# A nanobody against an AMED_5909 family protein from Allokutzneria

The starting design is a 113-residue nanobody set against the helices and an adjoining loop of an AMED_5909 family protein from Allokutzneria. All structures and binding effects described here are computed, and none has been measured.

Target sequence, possibly one domain of the protein: MRVTTWSQAMGVRTLRDAHEAVRQLRPAPDAPLRDWRDFHERSAAVYTQVADVDRGHHHEALYWVNRDTERAHDFAQLIDRAIRGPR

Starting nanobody: DVQLVESGGGLVQPGGSLRLSCAASESIVSINNMAWYRQGPGEQRELVAVITTEGGTYYADSVKGRFTISRDNAKNMVYLLMSNLRPEDTAVYYCNRLSFDPWGQGTQVTVSS

Computed backbone of the complex, before any changes:
């Protein structure tokens, strides 16, 4: 249904529902770097959980885990290098 | 496998403008955070600007307000519009996916002495 928290997103049981939940929690493009790092970390957790319960989509869910993990790392590096995001 | 070719560098006067281009050999611009880096004489390579997959833009303090990163996903191009150039902007400029090790040859920008 409607997802407004990460606790709700962690409860999804299919890859399709994971995509929709993550989409609803996506920050604005110009959100602070910290918000984007946190988004990708939490999104990776959702897909990790789905990889375990939606066995027919296991490898696809792992693809998204890996992509979100790489993105979270990217934003962490931007924060460490003191590149300032939009206000 | 993926080739990134920087172009558009040259010699410009202080206060001038220059637009750098980065052509990717594959459709990677829309699905990666893309960045411009630069390396001045005797200096370490530094991150200059980032454009995220969502279109957010972020800049090093040294260039904020003067440089603009942009992209064209359909053409697999990333751009850096440089305005109000200063001698300290003299460097080889590189385009790459954020935090990716392989580098192209870059494009030289020289702000006249």
């Amino acid at each position: 249904m409607r997802v407004t928290t990460w606790s709700q997103a962690m409860g999804v049981r299919t890859l399709r529902d994971a995509h929709e939940a993550v989409r609803q929690l996506r920050p604005a493009p110009d959100a602070p770097l910290r918000d984007w790092r946190d988004f990708h970390e939490r999104s990776a957790a959702v897909y990790t959980q789905v990889a375990d319960v939606d066995r027919g989509h296991h490898h696809e869910a792992l693809y998204w885990v890996n992509r979100d993990t790489e993105r979270a790392h990217d934003f962490a590096q931007l924060i460490d290098r003191a590149i300032r995001g939009p206000r | 496998d993926v080739q990134l070719v920087e172009s558009g560098g040259g010699l410009v006067q202080p206060g001038g403008s220059l637009r750098l281009s980065c052509a990717a050999s594959e459709s990677i611009v829309s699905i990666n955070n893309m960045a411009w880096y630069r390396q001045g004489p005797g200096e370490q390579r530094e991150l200059v600007a980032v454009i995220t997959t969502e279109g957010g833009t972020y800049y090093a303090d040294s260039v904020k307000g003067r440089f603009t990163i942009s992209r064209d996903n359909a053409k697999n191009m990333v751009y850096l519009l440089m305005s109000n150039l200063r001698p300290e902007d003299t460097a080889v400029y590189y385009c790459n996916r954020l935090s990716f090790d392989p580098w192209g040859q870059g494009t030289q920008v020289t702000v006249s002495s």

Numbering runs sequentially along each chain, without an antibody scheme. In the binder's CDR1 loop, the Ile31 backbone hydrogen-bonds to target Arg67 and Arg71, and Asn33 to target Asp74. In CDR2, Val50 rests on target Leu78 and Thr52 on target Phe75, while Glu54 and Tyr58 reach the target's loop. Leu98 in CDR3 meets target Asp74 and Leu78, and framework Leu47 meets target Arg81 and Ile83.

Substitutions are always in the binder. Each mutant is built on, and compared with, the best design so far, called the reference.

## CDR2 and CDR3 along the target's helices

The first substitution, p.Ser99Asn, replaces a CDR3 serine that only grazes target Asp74. If we introduce it, the prediction is looser binding. The mutant has no reliable pose, and so slight an original contact does not explain the loss.

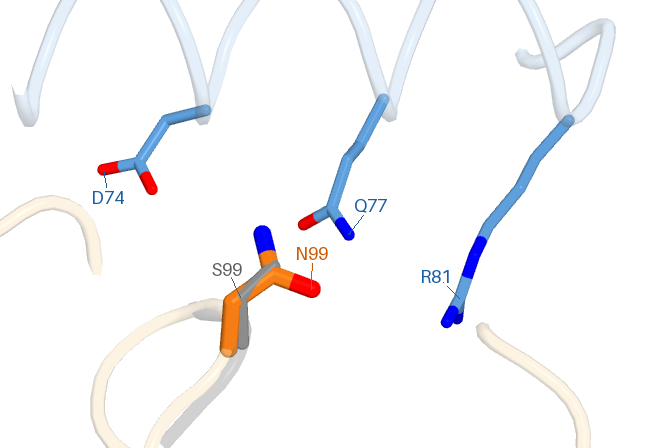
Binder p.Ser99Asn laid onto the reference pose, with the old side chain gray, the new one orange, and target Asp74, Gln77 and Arg81 blue. In every panel, a dashed line is a polar contact in that particular model; the text counts only contacts that most of the models share.

In CDR2, p.Thr53Ile changes a threonine that brushes target Arg71. In this mutant, the modelled interaction is strengthened, and it becomes the reference. Ile53 lies against Arg71, probably because its larger hydrocarbon side chain suits the arginine's nonpolar stem. Binder Tyr58 gains a hydrogen bond to the target's Pro29 backbone, while binder Ile31 loses its bond to target Arg67.

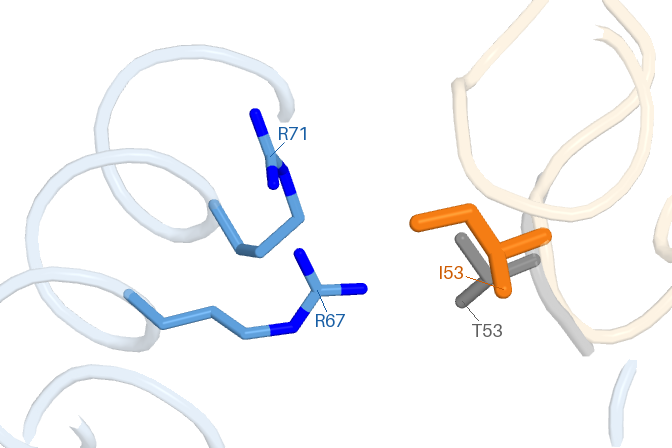
Binder p.Thr53Ile with target Arg67 and Arg71.

Next door, p.Glu54Tyr removes a glutamate that forms a salt bridge with target Arg26 and touches Pro29 and Trp36. The mutant is predicted to lose much of its affinity, with no dependable pose. In this background, a ring apparently cannot make up for the lost charge pair.

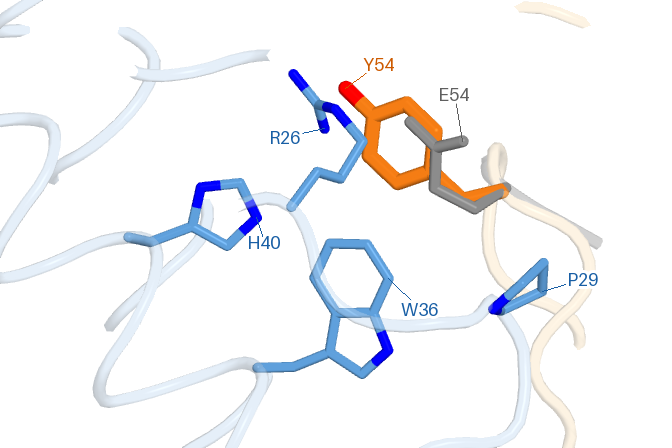
Binder p.Glu54Tyr laid onto the reference pose, with target Arg26, Pro29, Trp36 and His40.

Ser99, which now hydrogen-bonds to target Gln77, is replaced in p.Ser99Tyr. Here the substitution keeps predicted binding about steady, and the reference stands. The ring lies against target Gln77 and Arg81, so the added packing may simply offset the lost bond.

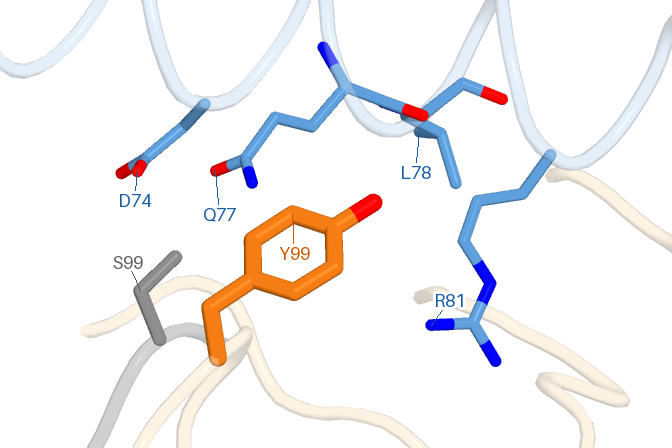
Binder p.Ser99Tyr with target Asp74, Gln77, Leu78 and Arg81.

## CDR1, CDR2 and the target's loop

The substitution p.Tyr58Arg alters a tyrosine that hydrogen-bonds to the backbone of target Pro29 and Ala31 and rests on Leu33. With it, we can expect much looser binding, and no credible pose emerges. Arginine can donate hydrogen bonds, but probably cannot mimic a rigid ring that covers the leucine while positioning a hydroxyl.

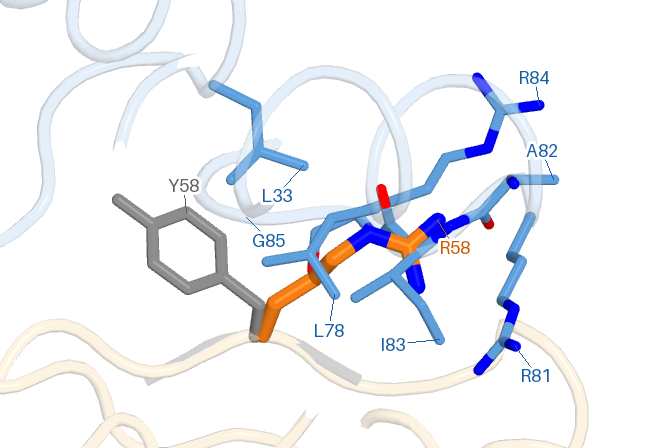
Binder p.Tyr58Arg laid onto the reference pose, with target Leu33, Leu78 and Arg81 to Gly85.

The mutant p.Asn33Ser+p.Thr52Glu+p.Gly56Tyr+p.Tyr58Lys changes Tyr58 again, along with Thr52, which sits on target Phe75. Asn33 lightly touches target Arg71, Asp74 and Phe75, and Gly56 skims target Pro29 and Asp30. The computed interaction is greatly weakened, without a settled pose. Placing charges against hydrophobic residues is a plausible cause, though no single substitution can be blamed.

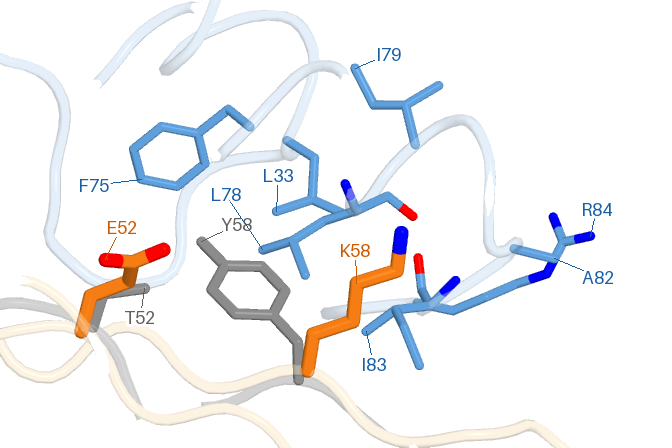
Binder p.Tyr58Lys and p.Thr52Glu laid onto the reference pose, with target residues including Leu33, Phe75 and Leu78.

With p.Glu54Ile, we return to the glutamate that pairs with target Arg26 beside Pro29 and Trp36. This mutant loses a great deal of predicted affinity and cannot be placed reliably. As with tyrosine, the missing salt bridge seems costly in this reference.

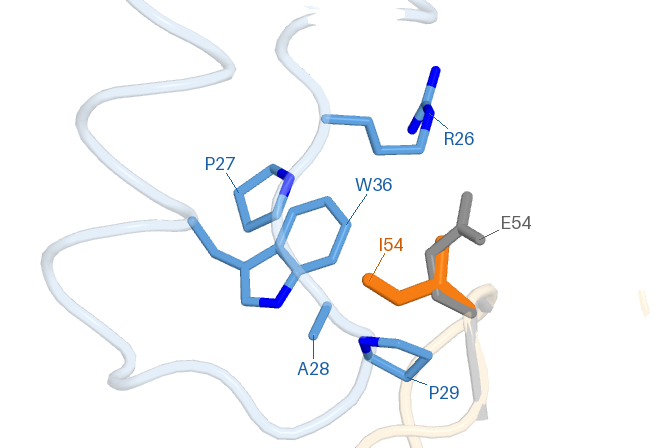
Binder p.Glu54Ile laid onto the reference pose, with target Arg26 to Pro29 and Trp36.

The mutant p.Ile31Asn+p.Asn33His+p.Glu54Tyr+p.Ser99Tyr spans all three binder loops. Ile31 has no stable contact, and Asn33 only brushes target Arg71, Asp74 and Phe75. Glu54 holds its salt bridge to target Arg26, and Ser99 its hydrogen bond to target Gln77. Here the combination raises predicted binding and becomes the reference.

Asn31 makes no lasting contact, but His33 lies against target Asp74 and Phe75, and Tyr99 against Gln77 and Arg81. Tyr54 meets target Trp36, His40 and Phe75 and hydrogen-bonds to His40. Alone, Tyr54 is harmful and Tyr99 neutral, so context matters. Perhaps His33 and Tyr54 cooperate around Phe75, but this mutant cannot apportion the credit.

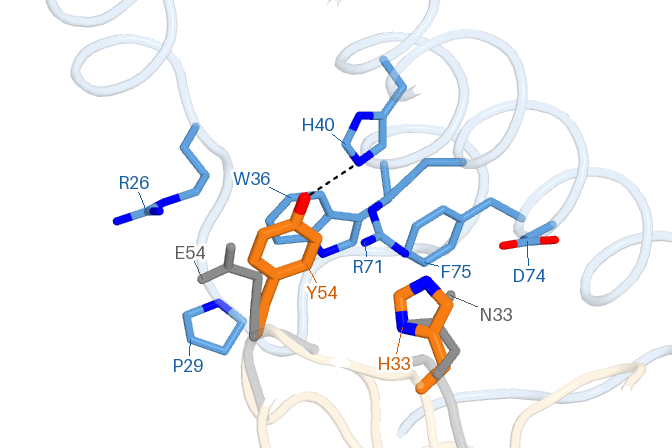
Binder p.Glu54Tyr and p.Asn33His with target Arg26, Trp36, His40, Asp74 and Phe75 among the residues drawn.

## CDR2 between the target's tail and its aromatic patch

In the new reference, binder Tyr59 forms a backbone-to-backbone hydrogen bond with target Arg84. If we introduce p.Tyr59Asp, the model gives much looser binding and no trustworthy pose. Aspartate retains the backbone atoms, so that bond alone does not explain the result.

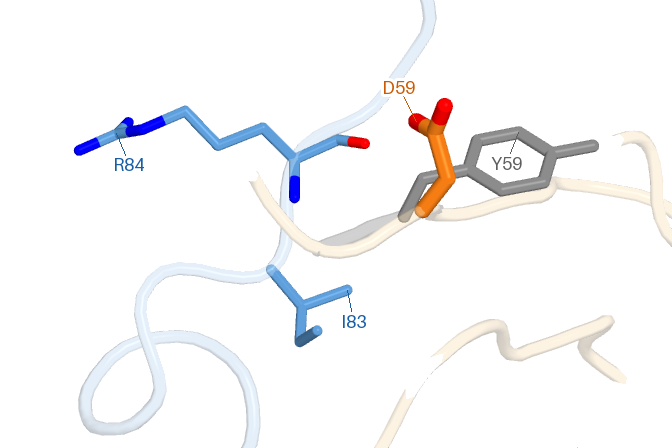
Binder p.Tyr59Asp laid onto the reference pose, with target Ile83 and Arg84.

The substitution p.Tyr59His puts a smaller ring at the same position beside target Arg84. The predicted interaction is again sharply weakened, and the pose is uncertain. Since neither replacement is tolerated, tyrosine may help shape the binder strand that presents Tyr58.

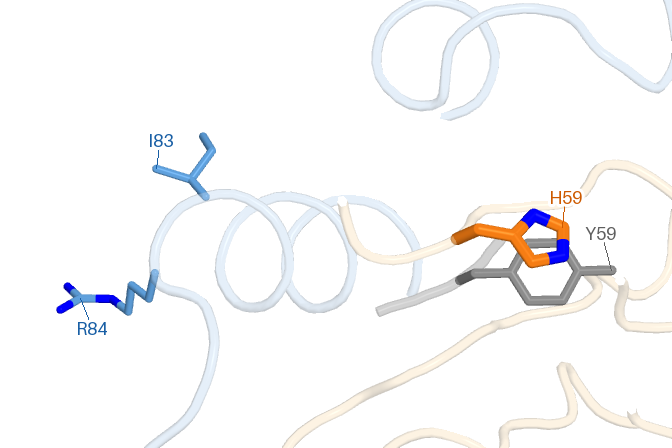
Binder p.Tyr59His with target Ile83 and Arg84.

The reversion p.Tyr54Glu removes the ring that contacts target Trp36, His40 and Phe75. The mutant loses affinity in the prediction. Glu54 still touches Trp36 and Phe75, but loses His40 and does not recover its salt bridge to Arg26. This isolates a contribution from Tyr54: the preference at this position has reversed with the surrounding substitutions.

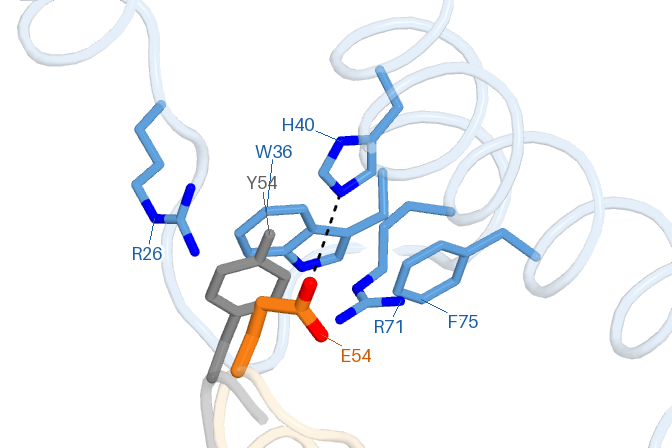
Binder p.Tyr54Glu with target Arg26, Trp36, His40, Arg71 and Phe75.

In p.Thr57Tyr+p.Tyr58Glu+p.Tyr59Glu+p.Tyr99Gln, Thr57 and Tyr59 are residues whose backbones bond to target Asp30 and Arg84, respectively. Tyr58 binds the target's loop and touches Leu33 and Ile83 to Gly85, while Tyr99 covers target Gln77 and Arg81. Here the set lowers expected binding steeply, leaving no convincing pose. Losing Tyr58 and Tyr59 is a likely factor, given their single mutants.

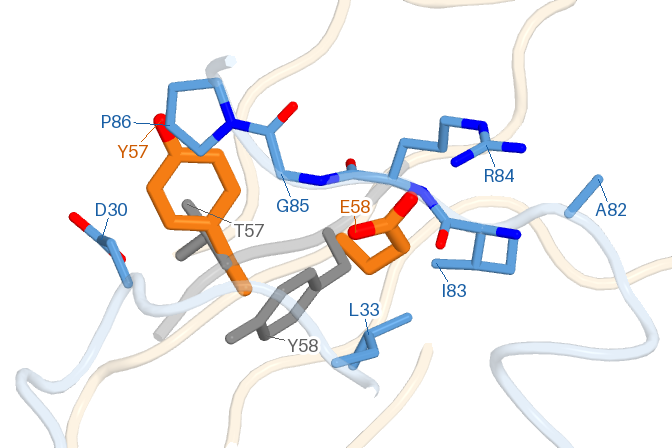
Binder p.Tyr58Glu and p.Thr57Tyr laid onto the reference pose, with target Asp30, Leu33 and Ala82 to Pro86.

The mutant p.Asn31Gln+p.Tyr54Asn+p.Tyr59Phe+p.Tyr99Phe changes Asn31, which has no stable partner, and three tyrosines. Tyr54 faces the target's aromatic patch, Tyr59 its Arg84, and Tyr99 its Gln77 and Arg81. If we introduce all four, the forecast is far looser binding, with no reliable placement. Asparagine probably cannot span the patch, but the two lost hydroxyls at 59 and 99 could also matter.

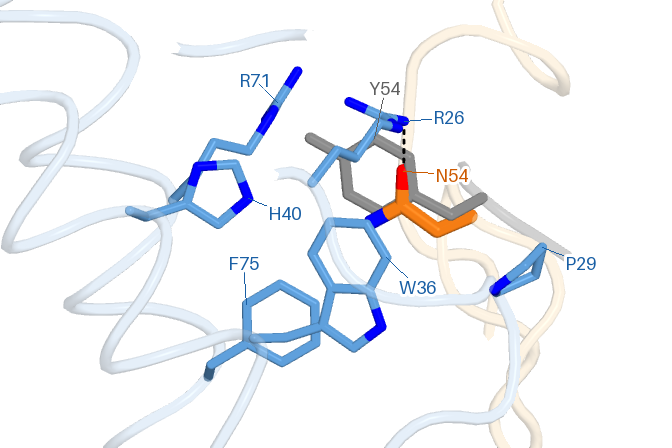
Binder p.Tyr54Asn with target Arg26, Pro29, Trp36, His40, Arg71 and Phe75.

In p.Asn31Ser+p.Tyr54Glu+p.Gly56Thr+p.Leu98Pro, Asn31 and Tyr54 change again. They are joined by Gly56, which skims target Pro29 and Asp30, and Leu98, which rests on target Leu78. The modelled interaction is greatly weakened, and no clear pose remains. The drop exceeds that from Glu54 alone, so the other substitutions probably add to it, perhaps through proline constraining CDR3.

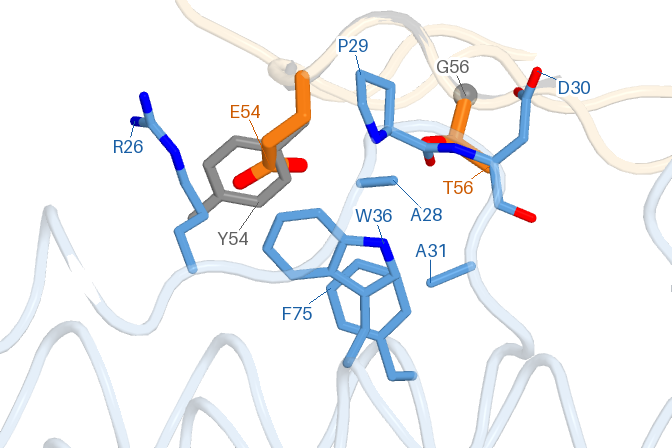
Binder p.Tyr54Glu and p.Gly56Thr laid onto the reference pose, with target residues including Pro29, Asp30, Trp36 and Phe75.

## The edge of CDR3 and the CDR2 contact surface

The substitution p.Phe100Arg changes a CDR3 residue with no consistent target contact. The mutant gains predicted affinity and becomes the reference. Arg100 has no consistent partner either, although binder Leu98 gains contact with target Asp74 and Tyr99 loses contact with Gln77. The contacts do not clearly explain the gain, which may reflect a small adjustment of CDR3.

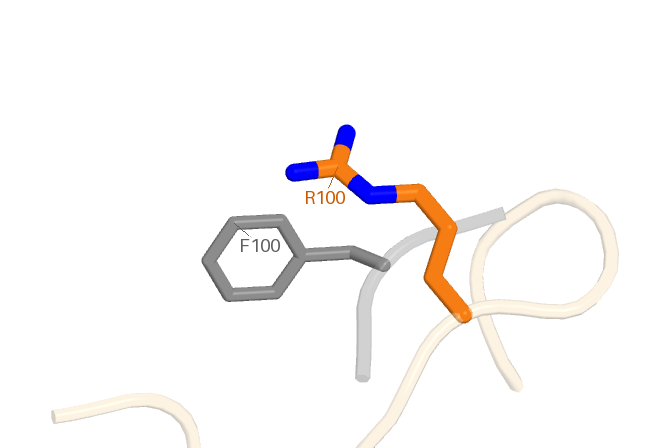
Binder p.Phe100Arg, with no target residue close enough to be drawn.

Binder Val50, which sits against target Leu78, is enlarged in p.Val50Phe. Here the substitution lowers computed binding markedly. Phe50 still touches Leu78, but the pose shifts and binder His33 loses its packing against target Asp74. The ring is probably too bulky for the space that valine fills.

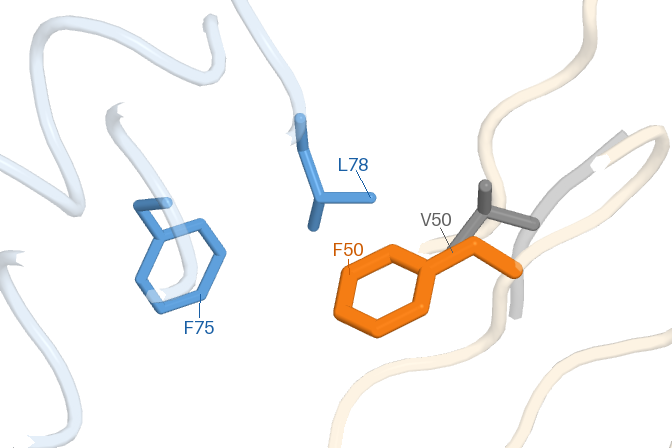
Binder p.Val50Phe with target Phe75 and Leu78.

The substitution p.Tyr58Thr shortens the residue that bonds to the target's Pro29 and Ala31 backbone and covers Leu33. If we introduce it, we can expect much looser binding. Thr58 only grazes Leu33, both hydrogen bonds disappear, and binder Tyr54 loses its packing on target His40. A hydroxyl apparently needs the ring's reach to be useful here.

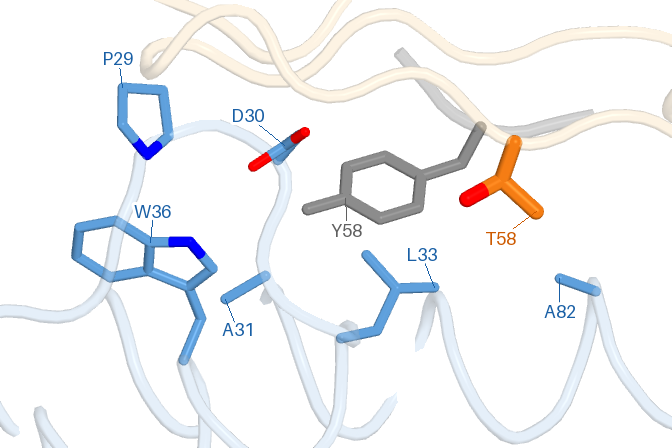
Binder p.Tyr58Thr with target Pro29 to Ala31, Leu33, Trp36 and Ala82.

In p.Tyr54Val, the outgoing tyrosine contacts target Arg26, Trp36, His40 and Phe75, with a hydrogen bond to His40. The predicted interaction is severely weakened. Val54 touches target Arg26, Pro29 and Trp36 but seems too short to reach His40 or Phe75. A new salt bridge between binder Arg100 and target Glu70 does not compensate.

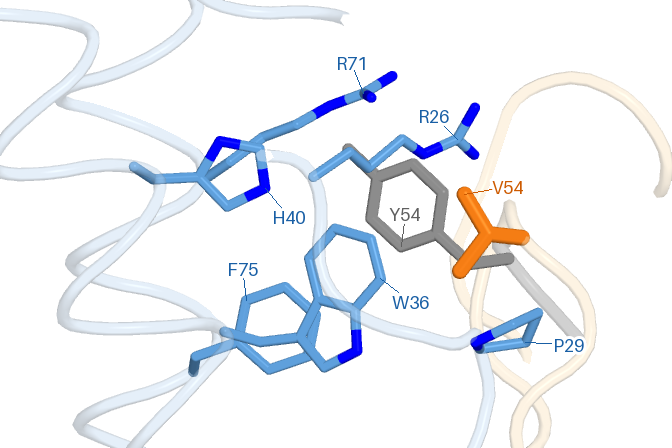
Binder p.Tyr54Val with target Arg26, Pro29, Trp36, His40, Arg71 and Phe75.

The mutant p.Tyr54Gln+p.Gly56Lys+p.Leu98Val+p.Tyr99Asn replaces that same tyrosine and Gly56, which brushes target Pro29 and Asp30. It also changes Leu98, on target Asp74 and Leu78, and Tyr99, on target Arg81. It is predicted to lose much of its affinity and has no dependable pose. Three packing side chains shrink together, which probably matters, but their effects cannot be separated.

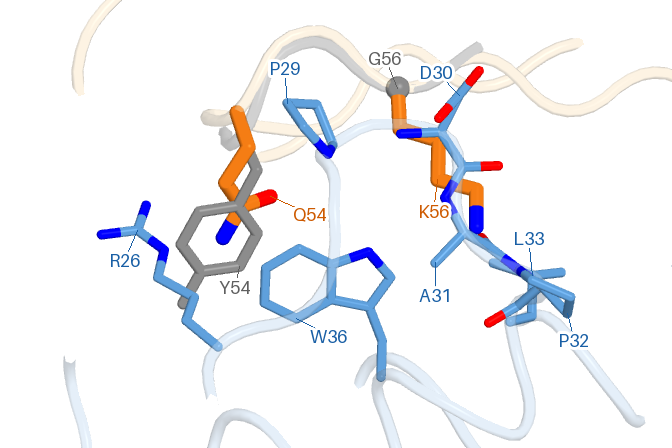
Binder p.Tyr54Gln and p.Gly56Lys laid onto the reference pose, with target Arg26, Pro29 to Leu33 and Trp36.

## The whole interface

The best design overall carries p.Ile31Asn+p.Asn33His+p.Thr53Ile+p.Glu54Tyr+p.Ser99Tyr+p.Phe100Arg. Its predicted binding is far better than that of the start, although the modelled interface is only moderately certain.

Final nanobody: DVQLVESGGGLVQPGGSLRLSCAASESIVSNNHMAWYRQGPGEQRELVAVITIYGGTYYADSVKGRFTISRDNAKNMVYLLMSNLRPEDTAVYYCNRLYRDPWGQGTQVTVSS

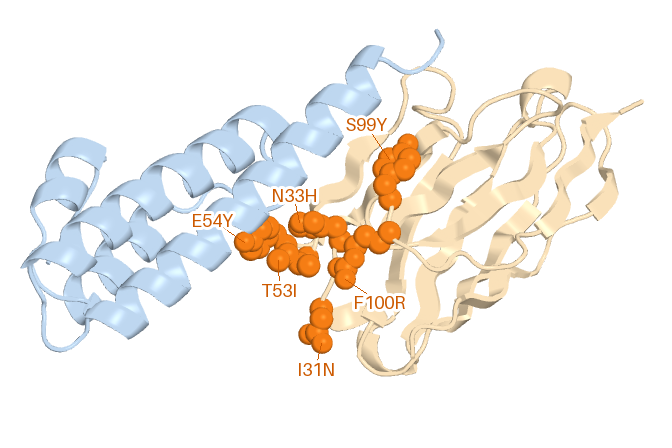
The final complex, with the target pale blue, the binder pale orange, and side chains that differ from the start as orange spheres.

The predictions favor a binder with two tyrosines in CDR2. Tyr58 covers target Leu33 and bonds to the backbone of Pro29 and Ala31. Tyr54 spans target Arg26, Trp36, His40 and Phe75 and bonds to His40, but is favored only after the accompanying changes at 31, 33 and 99. Without them, the glutamate that pairs with Arg26 is preferred.

Along the target's helix, the predictions favor hydrophobic Ile53 against Arg71 and compact Val50 against Leu78. The best design also has His33 bonding to target Asp74 and touching Phe75, Thr52 on Phe75, and Leu98 on Asp74 and Leu78, though their individual contributions are not isolated. Tyr99 on target Arg81 is neutral alone, and Arg100 is favored for reasons that remain unclear.

The predictions argue against a bulky ring at binder position 50, small hydrophobic residues at 54, and charged or short side chains at 58. They also favor keeping Tyr59, even though its observed hydrogen bond in the models uses only the backbone.